# Minibinder substitutions against a Bacillales uracil-DNA glycosylase

The starting design is a helical minibinder of 91 residues that sits against its target through helices 2, 3 and 4. The target is uracil-DNA glycosylase from Bacillales, possibly just one domain of it. All structures and binding effects here come from computation, not measurement.

Target sequence: MTGENRFHCCATCEHFRTEKREQGIVYRCSRLAYETRPEWQFHCWSPTEKVKRLIAKEMNRMDSP

Starting design: SIPMKMRRIKKLIKAGELKKAMKMLDKVYDANPNDPKVQDVFSAFPSAVAVHEKLEAAEAKGPTSPEAIRLRNIFSALVDLAIAHIDDFNN

The two are predicted to dock like this:
């Protein structure tokens, strides 16, 4: 499991939504229909393609000779 | 233009001027709420700002605590993601 990478949080999930409201910004998970926070971690995490590329780039840098 | 404003936002982020960057992004979002590239930036950078606020509180209690370390790592990841989204406007 690579769940300890710095990108593993709700804010990088493909289902993460930000809703601007009068009282401030509300963060939601559109898959599970609940309010969340950017820094929360769950096993259901599904990173966006851009996040996957950022993760791969970071892992390749760590593995470079 | 949106690309020019995003370039300014990126410069502010890199200079550590998070409040100024957020204020400018907020205006871009209000004028362009349905632009998918704007939505991508608005999903990442406001989240980074929110985490930074929690990070500051955690650092005040102990700058080397596990919470401060975790939040610092998350903050840096969200800044990198926001910049990656902004760079999509410039390419």
């Amino acid at each position: 499991m690579t769940g300890e990478n710095r990108f593993h949080c709700c804010a990088t999930c493909e289902h993460f939504r930000t809703e601007k409201r009068e009282q401030g910004i509300v963060y939601r998970c559109s898959r599970l229909a609940y309010e969340t926070r950017p820094e929360w971690q769950f096993h259901c995490w599904s990173p966006t393609e851009k996040v996957k590329r950022l993760i791969a780039k970071e892992m390749n840098r760590m593995d470079s000779p | 233009s949106i690309p020019m404003k995003m370039r300014r936002i990126k410069k502010l982020i890199k200079a550590g001027e998070l409040k100024k960057a957020m204020k400018m992004l907020d205006k871009v979002y209000d004028a362009n709420p349905n632009d998918p590239k704007v939505q991508d930036v608005f999903s990442a950078f406001p989240s980074a700002v929110a985490v930074h606020e929690k990070l500051e509180a955690a650092e005040a209690k102990g700058p080397t605590s596990p919470e401060a370390i975790r939040l610092r790592n998350i903050f840096s990841a969200l800044v990198d993601l926001a910049i990656a989204h902004i760079d999509d406007f410039n390419n």

Helix 2 meets target Lys20, helix 3 runs from target Thr18 and Ile25 to the Pro38–Glu39 loop, and helix 4 reaches target Arg6, Phe7, Ala11 and the helix carrying Lys50. Each trial makes substitutions in the parent, the best design so far. Substituted residues are always the binder's.

Trial 1. Ser43 to Met and Ser76 to Trp. Ser43 grazes target Ala11, Phe16 and Thr18, while Ser76 hydrogen-bonds to target Arg6. With these substitutions, the binder is predicted to hold the target about as firmly, and the parent stays. Met43 rests against Phe16 and Thr18, and Trp76 keeps only the backbone bond to Arg6. Added packing may offset the lost bond.

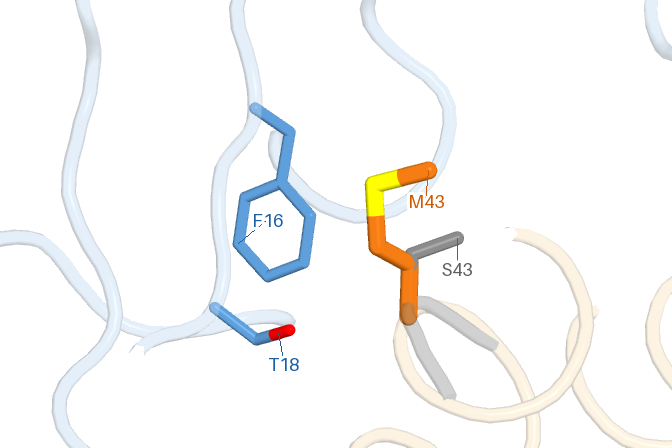
Ser43 to Met beside target Phe16 and Thr18, with the old side chain gray, the new one orange and target residues blue. The close-ups each come from a single predicted structure, whose polar contacts are dashed; some don't hold up in repeat predictions, and the text doesn't count them.

Trial 2. Asn73 to Asp and His85 to Gln. Asn73 brushes target Arg6, and His85 lies against target Lys50. Predicted binding strength seems level with the parent, which is kept. Asp73 remains marginal despite its complementary charge, and Gln85 still meets Lys50, consistent with little change.

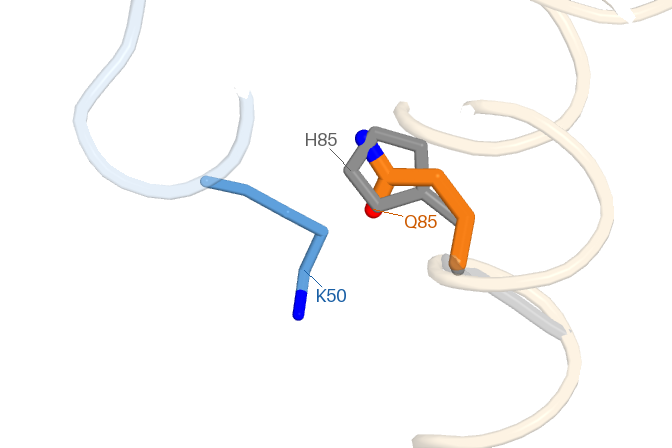
His85 to Gln beside target Lys50.

Trial 3. Ala50 to Lys and Lys54 to Arg. Ala50 skims target Tyr27, Arg37 and Pro38, and Lys54 forms a salt bridge with target Glu39. The affinity prediction shows no real departure from the parent, so neither is retained. The binder's new Lys50 leans on Tyr27. Arg54 keeps the bridge but also meets target Arg37, where like-charge repulsion may cancel any gain.

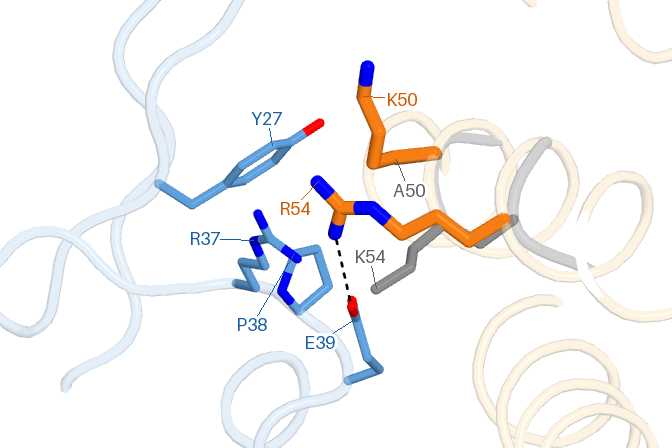
Lys54 to Arg and Ala50 to Lys among target Tyr27, Arg37, Pro38 and Glu39.

Trial 4. Pro46 to Ser and Lys54 to Ser. Pro46 contacts target Ile25, and Lys54 pairs with target Glu39. Predicted affinity turns out higher, and this variant becomes the parent. Ser46 hydrogen-bonds to target Tyr27 through both backbone and side chain, and binder Ser43 gains a bond to target Thr18. Ser54 hardly reaches Glu39. The new bonds plausibly outweigh the lost bridge, though neither substitution is tested alone.

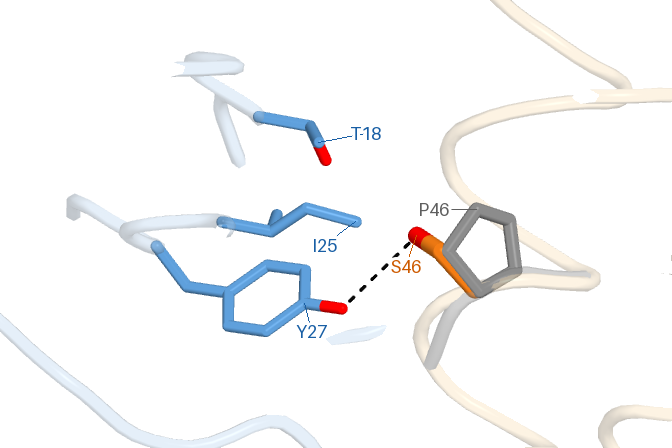
Pro46 to Ser near target Thr18, Ile25 and Tyr27.

Trial 5. Ile2 to Pro and Arg70 to Lys. Ile2 has no lasting target contact, while Arg70 hydrogen-bonds to the backbone of target Glu39. With this pair, the binder is expected to hold the target more firmly, and both are carried forward. Lys70 bonds to target Gln41 instead, and Pro2 stays off the interface. The new partner may suit a lysine well, but an indirect effect of Pro2 cannot be excluded.

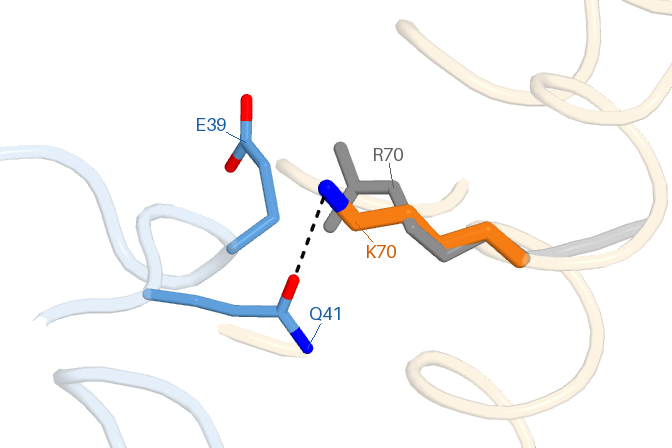
Arg70 to Lys near target Glu39 and Gln41.

Trial 6. Ser76 to Thr and Ala77 to Val. Ser76 bonds to target Arg6, and Ala77 sits against Arg6 and Phe7. Computed binding strength seems far lower than for the parent, which stands. Val77 keeps its partners, but Thr76 loses its bonds. Binder Ile74 leaves target Cys9, binder Leu81 leaves target Lys50, and binder Val51 meets target Glu39. The branched side chains may displace helix 4.

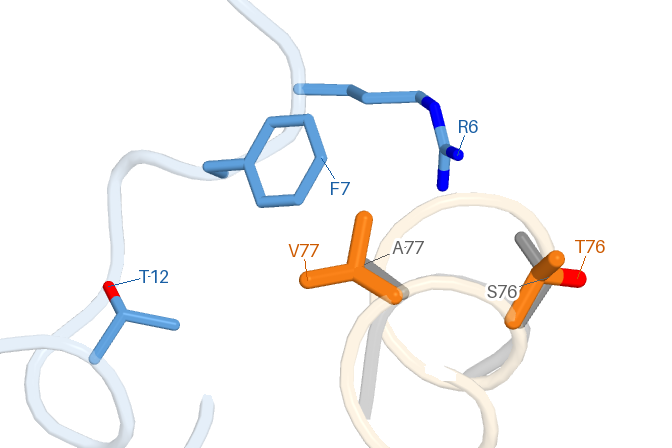
Ala77 to Val and Ser76 to Thr near target Arg6, Phe7 and Thr12.

Trial 7. Phe42 to Asn and Leu81 to Val. Phe42 covers target Thr18, Lys20 and Ile25, and Leu81 covers target Lys50, Val51 and Leu54. The affinity prediction is a steep decline, and the parent is kept. Asn42 finds no stable partner, and the bonds from binder Ser43 and Ser46 disappear. Val81 trades Lys50 for target Phe7. Shrinking both hydrophobic side chains probably loosens both patches.

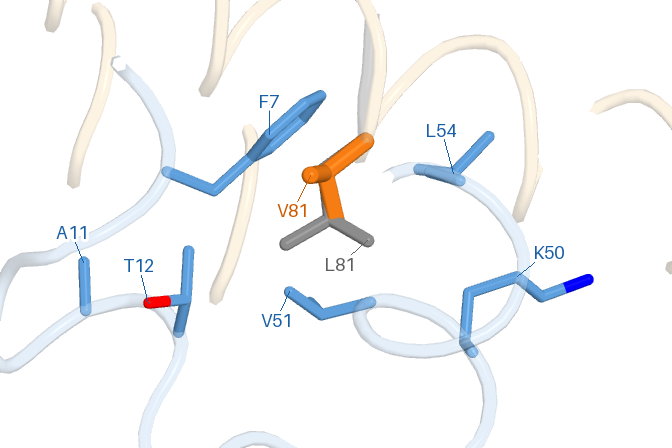
Leu81 to Val among target Phe7, Lys50, Val51 and Leu54.

Trial 8. Leu71 to Trp and Ile74 to Val. Both original residues contact target Glu39, and Ile74 also reaches Cys9. Modelled affinity turns out much lower, so both are dropped. Trp71 still meets Glu39, but the shorter Val74 only grazes its neighbours. Lost packing at 74 may be responsible, perhaps compounded by the bulk at 71.

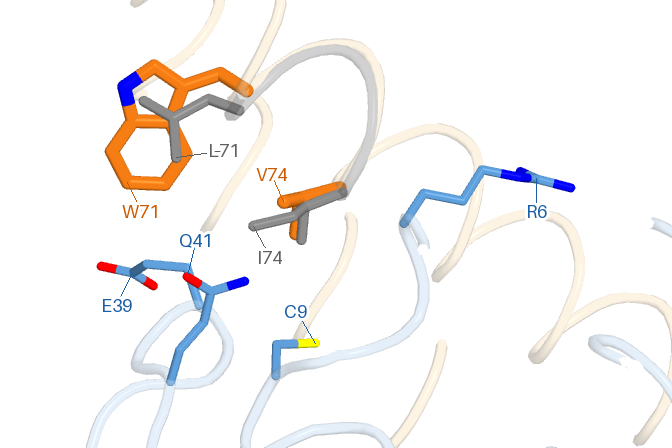
Ile74 to Val and Leu71 to Trp near target Arg6, Cys9, Glu39 and Gln41.

Trial 9. Asp26 to Asn and Leu78 to Tyr. Asp26 forms a salt bridge with target Lys20, and Leu78 rests on target Ala11. With these substitutions, the binder is predicted to hold the target far less firmly, and the parent stays. Asn26 keeps only a hydrogen bond. Tyr78 adds contacts with target Thr12 and Pro38 and bonds to the backbone of Ala11 and Pro38. The lost charge or a crowded ring could outweigh these additions.

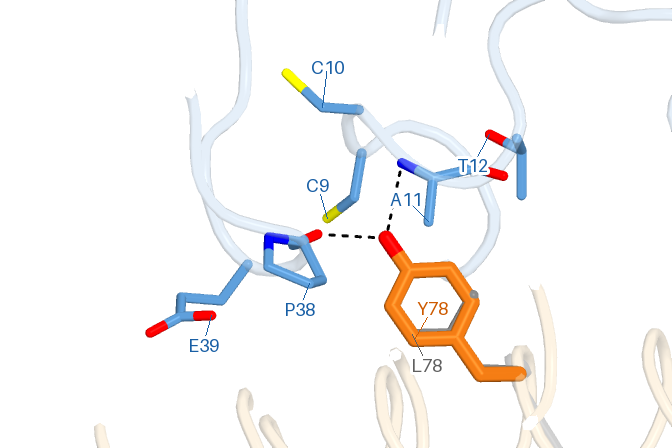
Leu78 to Tyr near target Ala11, Thr12 and Pro38.

Trial 10. Ser47 to Met and Leu78 to Met. Ser47 touches target Pro38, and Leu78 touches target Ala11. Predicted binding strength seems far below that of the parent, which is retained. The variant cannot be placed reliably on the target, so no contacts can be read. The longer side chain at 47 may lack room.

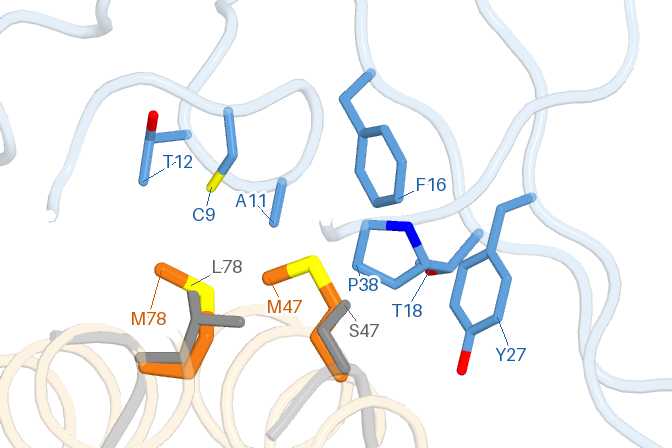
Ser47 to Met and Leu78 to Met near target Ala11, Phe16, Tyr27 and Pro38.

Trial 11. Ser47 to Met and Asn73 to Glu. Ser47 adjoins target Pro38, and Asn73 lies just within reach of target Arg6. The affinity prediction is a large decline, leaving the parent in place. Again the binding geometry is uncertain. Met47, shared with trial 10, is the likeliest cause, though it is never tested alone.

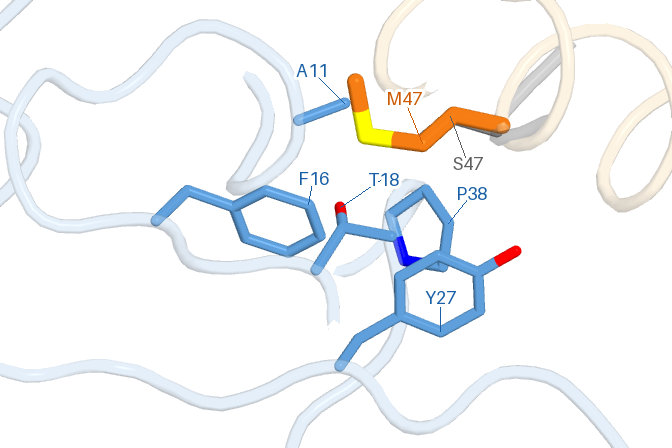
Ser47 to Met near target Phe16, Tyr27 and Pro38.

Trial 12. Phe42 to Leu and Ser47 to Pro. Phe42 spans target Thr18, Lys20 and Ile25, and Ser47 meets target Pro38. Computed affinity turns out lower, and neither is kept. Leu42 reaches only Thr18, while Pro47 adds target Ala11, Phe16 and Tyr27. That packing may not replace the aromatic ring's reach, and proline could also strain helix 3.

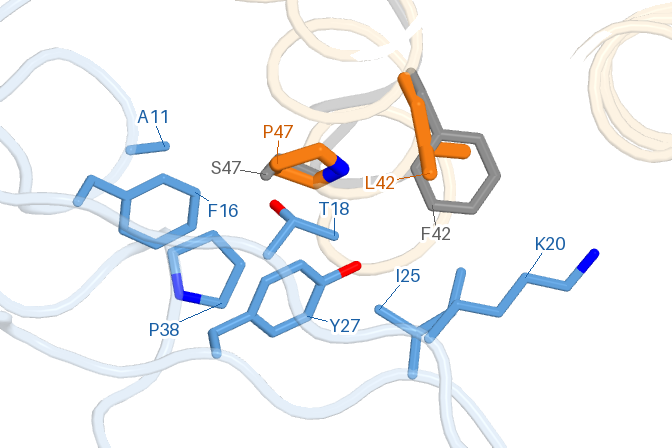
Ser47 to Pro and Phe42 to Leu near target Phe16, Thr18, Lys20, Ile25 and Pro38.

Trial 13. Ser43 to Thr and Ile74 to Val. Ser43 bonds to target Thr18, and Ile74 contacts target Cys9 and Glu39. With this pair, the binder is expected to hold the target less firmly, so the parent stays. Thr43 keeps its bond and adds packing against target Phe16 and Thr18. Val74 keeps its partners this time, and binder Ala50 meets target Tyr27. However, binder Phe42 leaves Thr18 and Ser46 loses a bond to Tyr27, suggesting that helix 3 shifts.

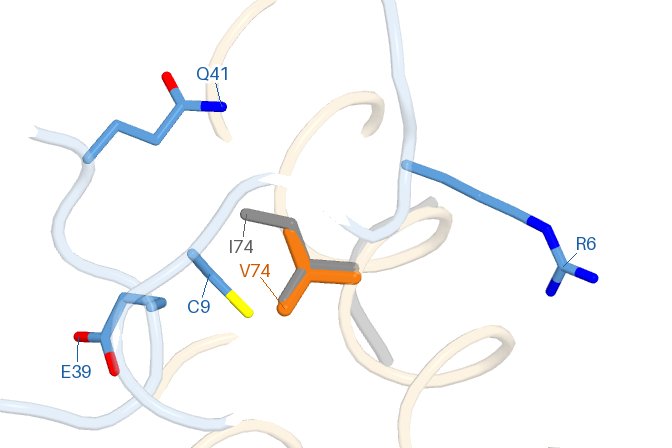
Ile74 to Val near target Cys9 and Glu39.

Trial 14. Ser76 to Phe and Leu81 to Phe. Ser76 bonds to target Arg6, and Leu81 lies against target Lys50, Val51 and Leu54. Modelled binding strength seems lower than for the parent, which is kept. Phe76 retains only the backbone bond, Phe81 adds target Thr12, and binder Ala84 reaches Lys50. Since Trp76 appears tolerated in trial 1, a poorer fit at 81 is plausible, though the contacts do not show it.

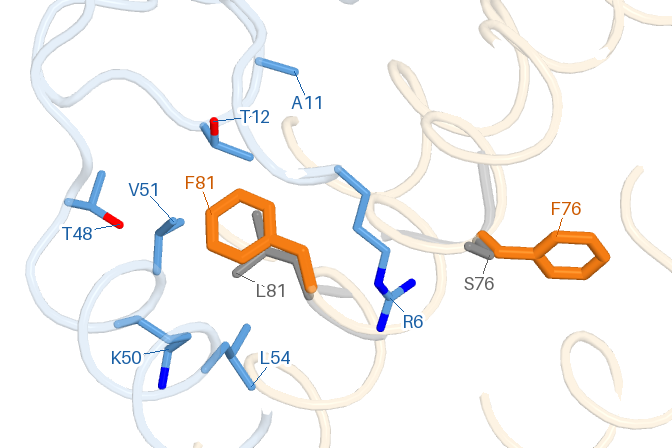
Leu81 to Phe and Ser76 to Phe near target Arg6, Thr12, Lys50, Val51 and Leu54.

Trial 15. Ala77 to Val and Asp88 to Arg. Ala77 contacts target Arg6 and Phe7, and Asp88 forms a salt bridge with target Lys50. The affinity prediction is a sharp decline, and both are discarded. Arg88 loses the bridge, and binder Ser76 loses its backbone bond to Arg6. As in trial 6, binder Ile74 leaves target Cys9 and binder Val51 meets target Glu39. Val77 therefore probably shifts the helix, with the reversed charge an added cost.

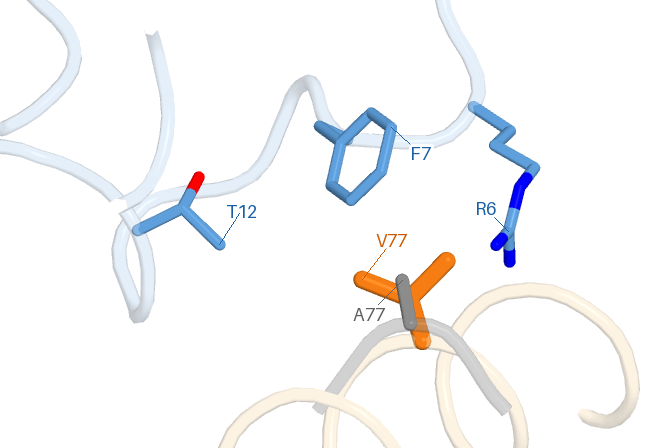
Ala77 to Val near target Arg6, Phe7 and Thr12.

Trial 16. Ser43 to Ile and Leu81 to Tyr. Ser43 bonds to target Thr18, and Leu81 meets target Lys50, Val51 and Leu54. Predicted affinity turns out far lower, and the parent stands. Ile43 swaps its bond for packing against target Phe16 and Thr18. Tyr81 adds target Thr12 and a bond to Thr48, while binder Val51 and Ser54 engage target Glu39. Binder Phe42 and Ser46 lose the same contacts as in trial 13, so branching at 43 may unseat helix 3.

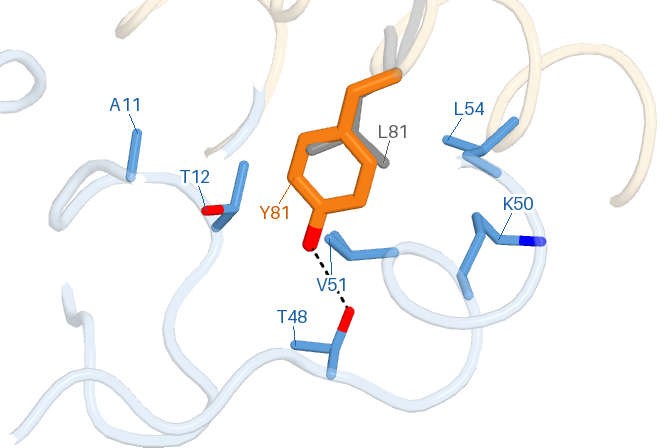
Leu81 to Tyr near target Thr12, Thr48, Lys50, Val51 and Leu54.

Trial 17. Ser47 to Ala and Leu78 to Ala. Ser47 contacts target Pro38, and Leu78 contacts target Ala11. With both alanines, the binder is predicted to hold the target far less firmly, and neither is retained. Ala78 loses touch with the target. Ala47 adds target Phe16, and binder Ala50, Val51 and Ser54 pick up target Tyr27, Pro38 and Glu39 respectively. These gains apparently cannot compensate for a likely gap at 78.

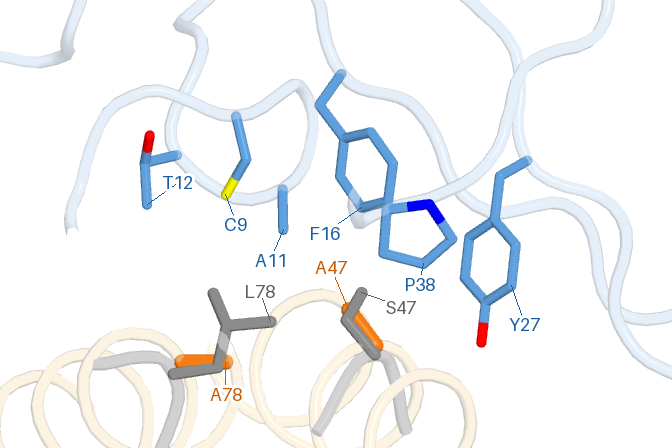
Ser47 to Ala and Leu78 to Ala near target Ala11, Phe16 and Pro38.

The best design is the trial 5 variant, carrying Ile2 to Pro, Pro46 to Ser, Lys54 to Ser and Arg70 to Lys. It is predicted to bind far better than the start, with a confidently modelled interface.

Final design: SPPMKMRRIKKLIKAGELKKAMKMLDKVYDANPNDPKVQDVFSAFSSAVAVHESLEAAEAKGPTSPEAIKLRNIFSALVDLAIAHIDDFNN

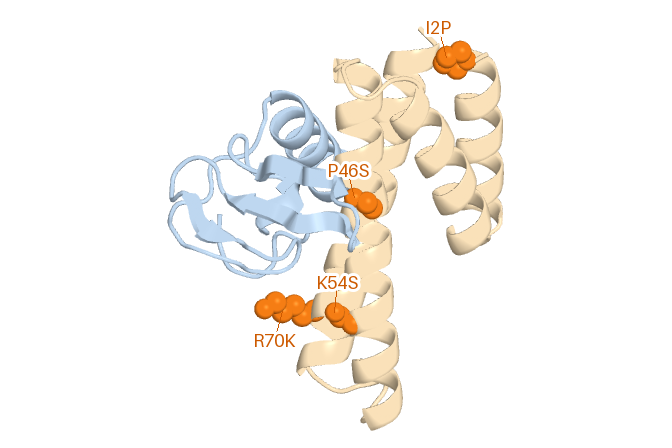
The final complex, with the target pale blue, the binder pale orange and side chains that differ from the start as orange spheres.

All substitutions were made in pairs, so individual preferences are inferences. The predictions favor acidic side chains facing the target's basic ones: Asp26 and Asp30 at Lys20, Asp80 at Arg6 and Asp88 at Lys50. They favor an aromatic Phe42 across target Thr18, Lys20 and Ile25, and medium aliphatic residues on helix 4: Ile74 at Cys9 and Glu39, Leu78 at Ala11, and Leu81 against the target's Lys50 helix.

Hydrogen bonds come from Ser43 to target Thr18, Ser46 to Tyr27, Ser76 to Arg6 and Lys70 to Gln41. Positions 47 and 77 appear to need small side chains, while the salt bridge from position 54 seems dispensable. The predictions argue against methionine at 47, branching at 43 or 77, larger or smaller residues at 78 and 81, and removing the charge at 26 or 88. Extra contacts alone do not reliably improve predicted binding, especially when established ones are lost.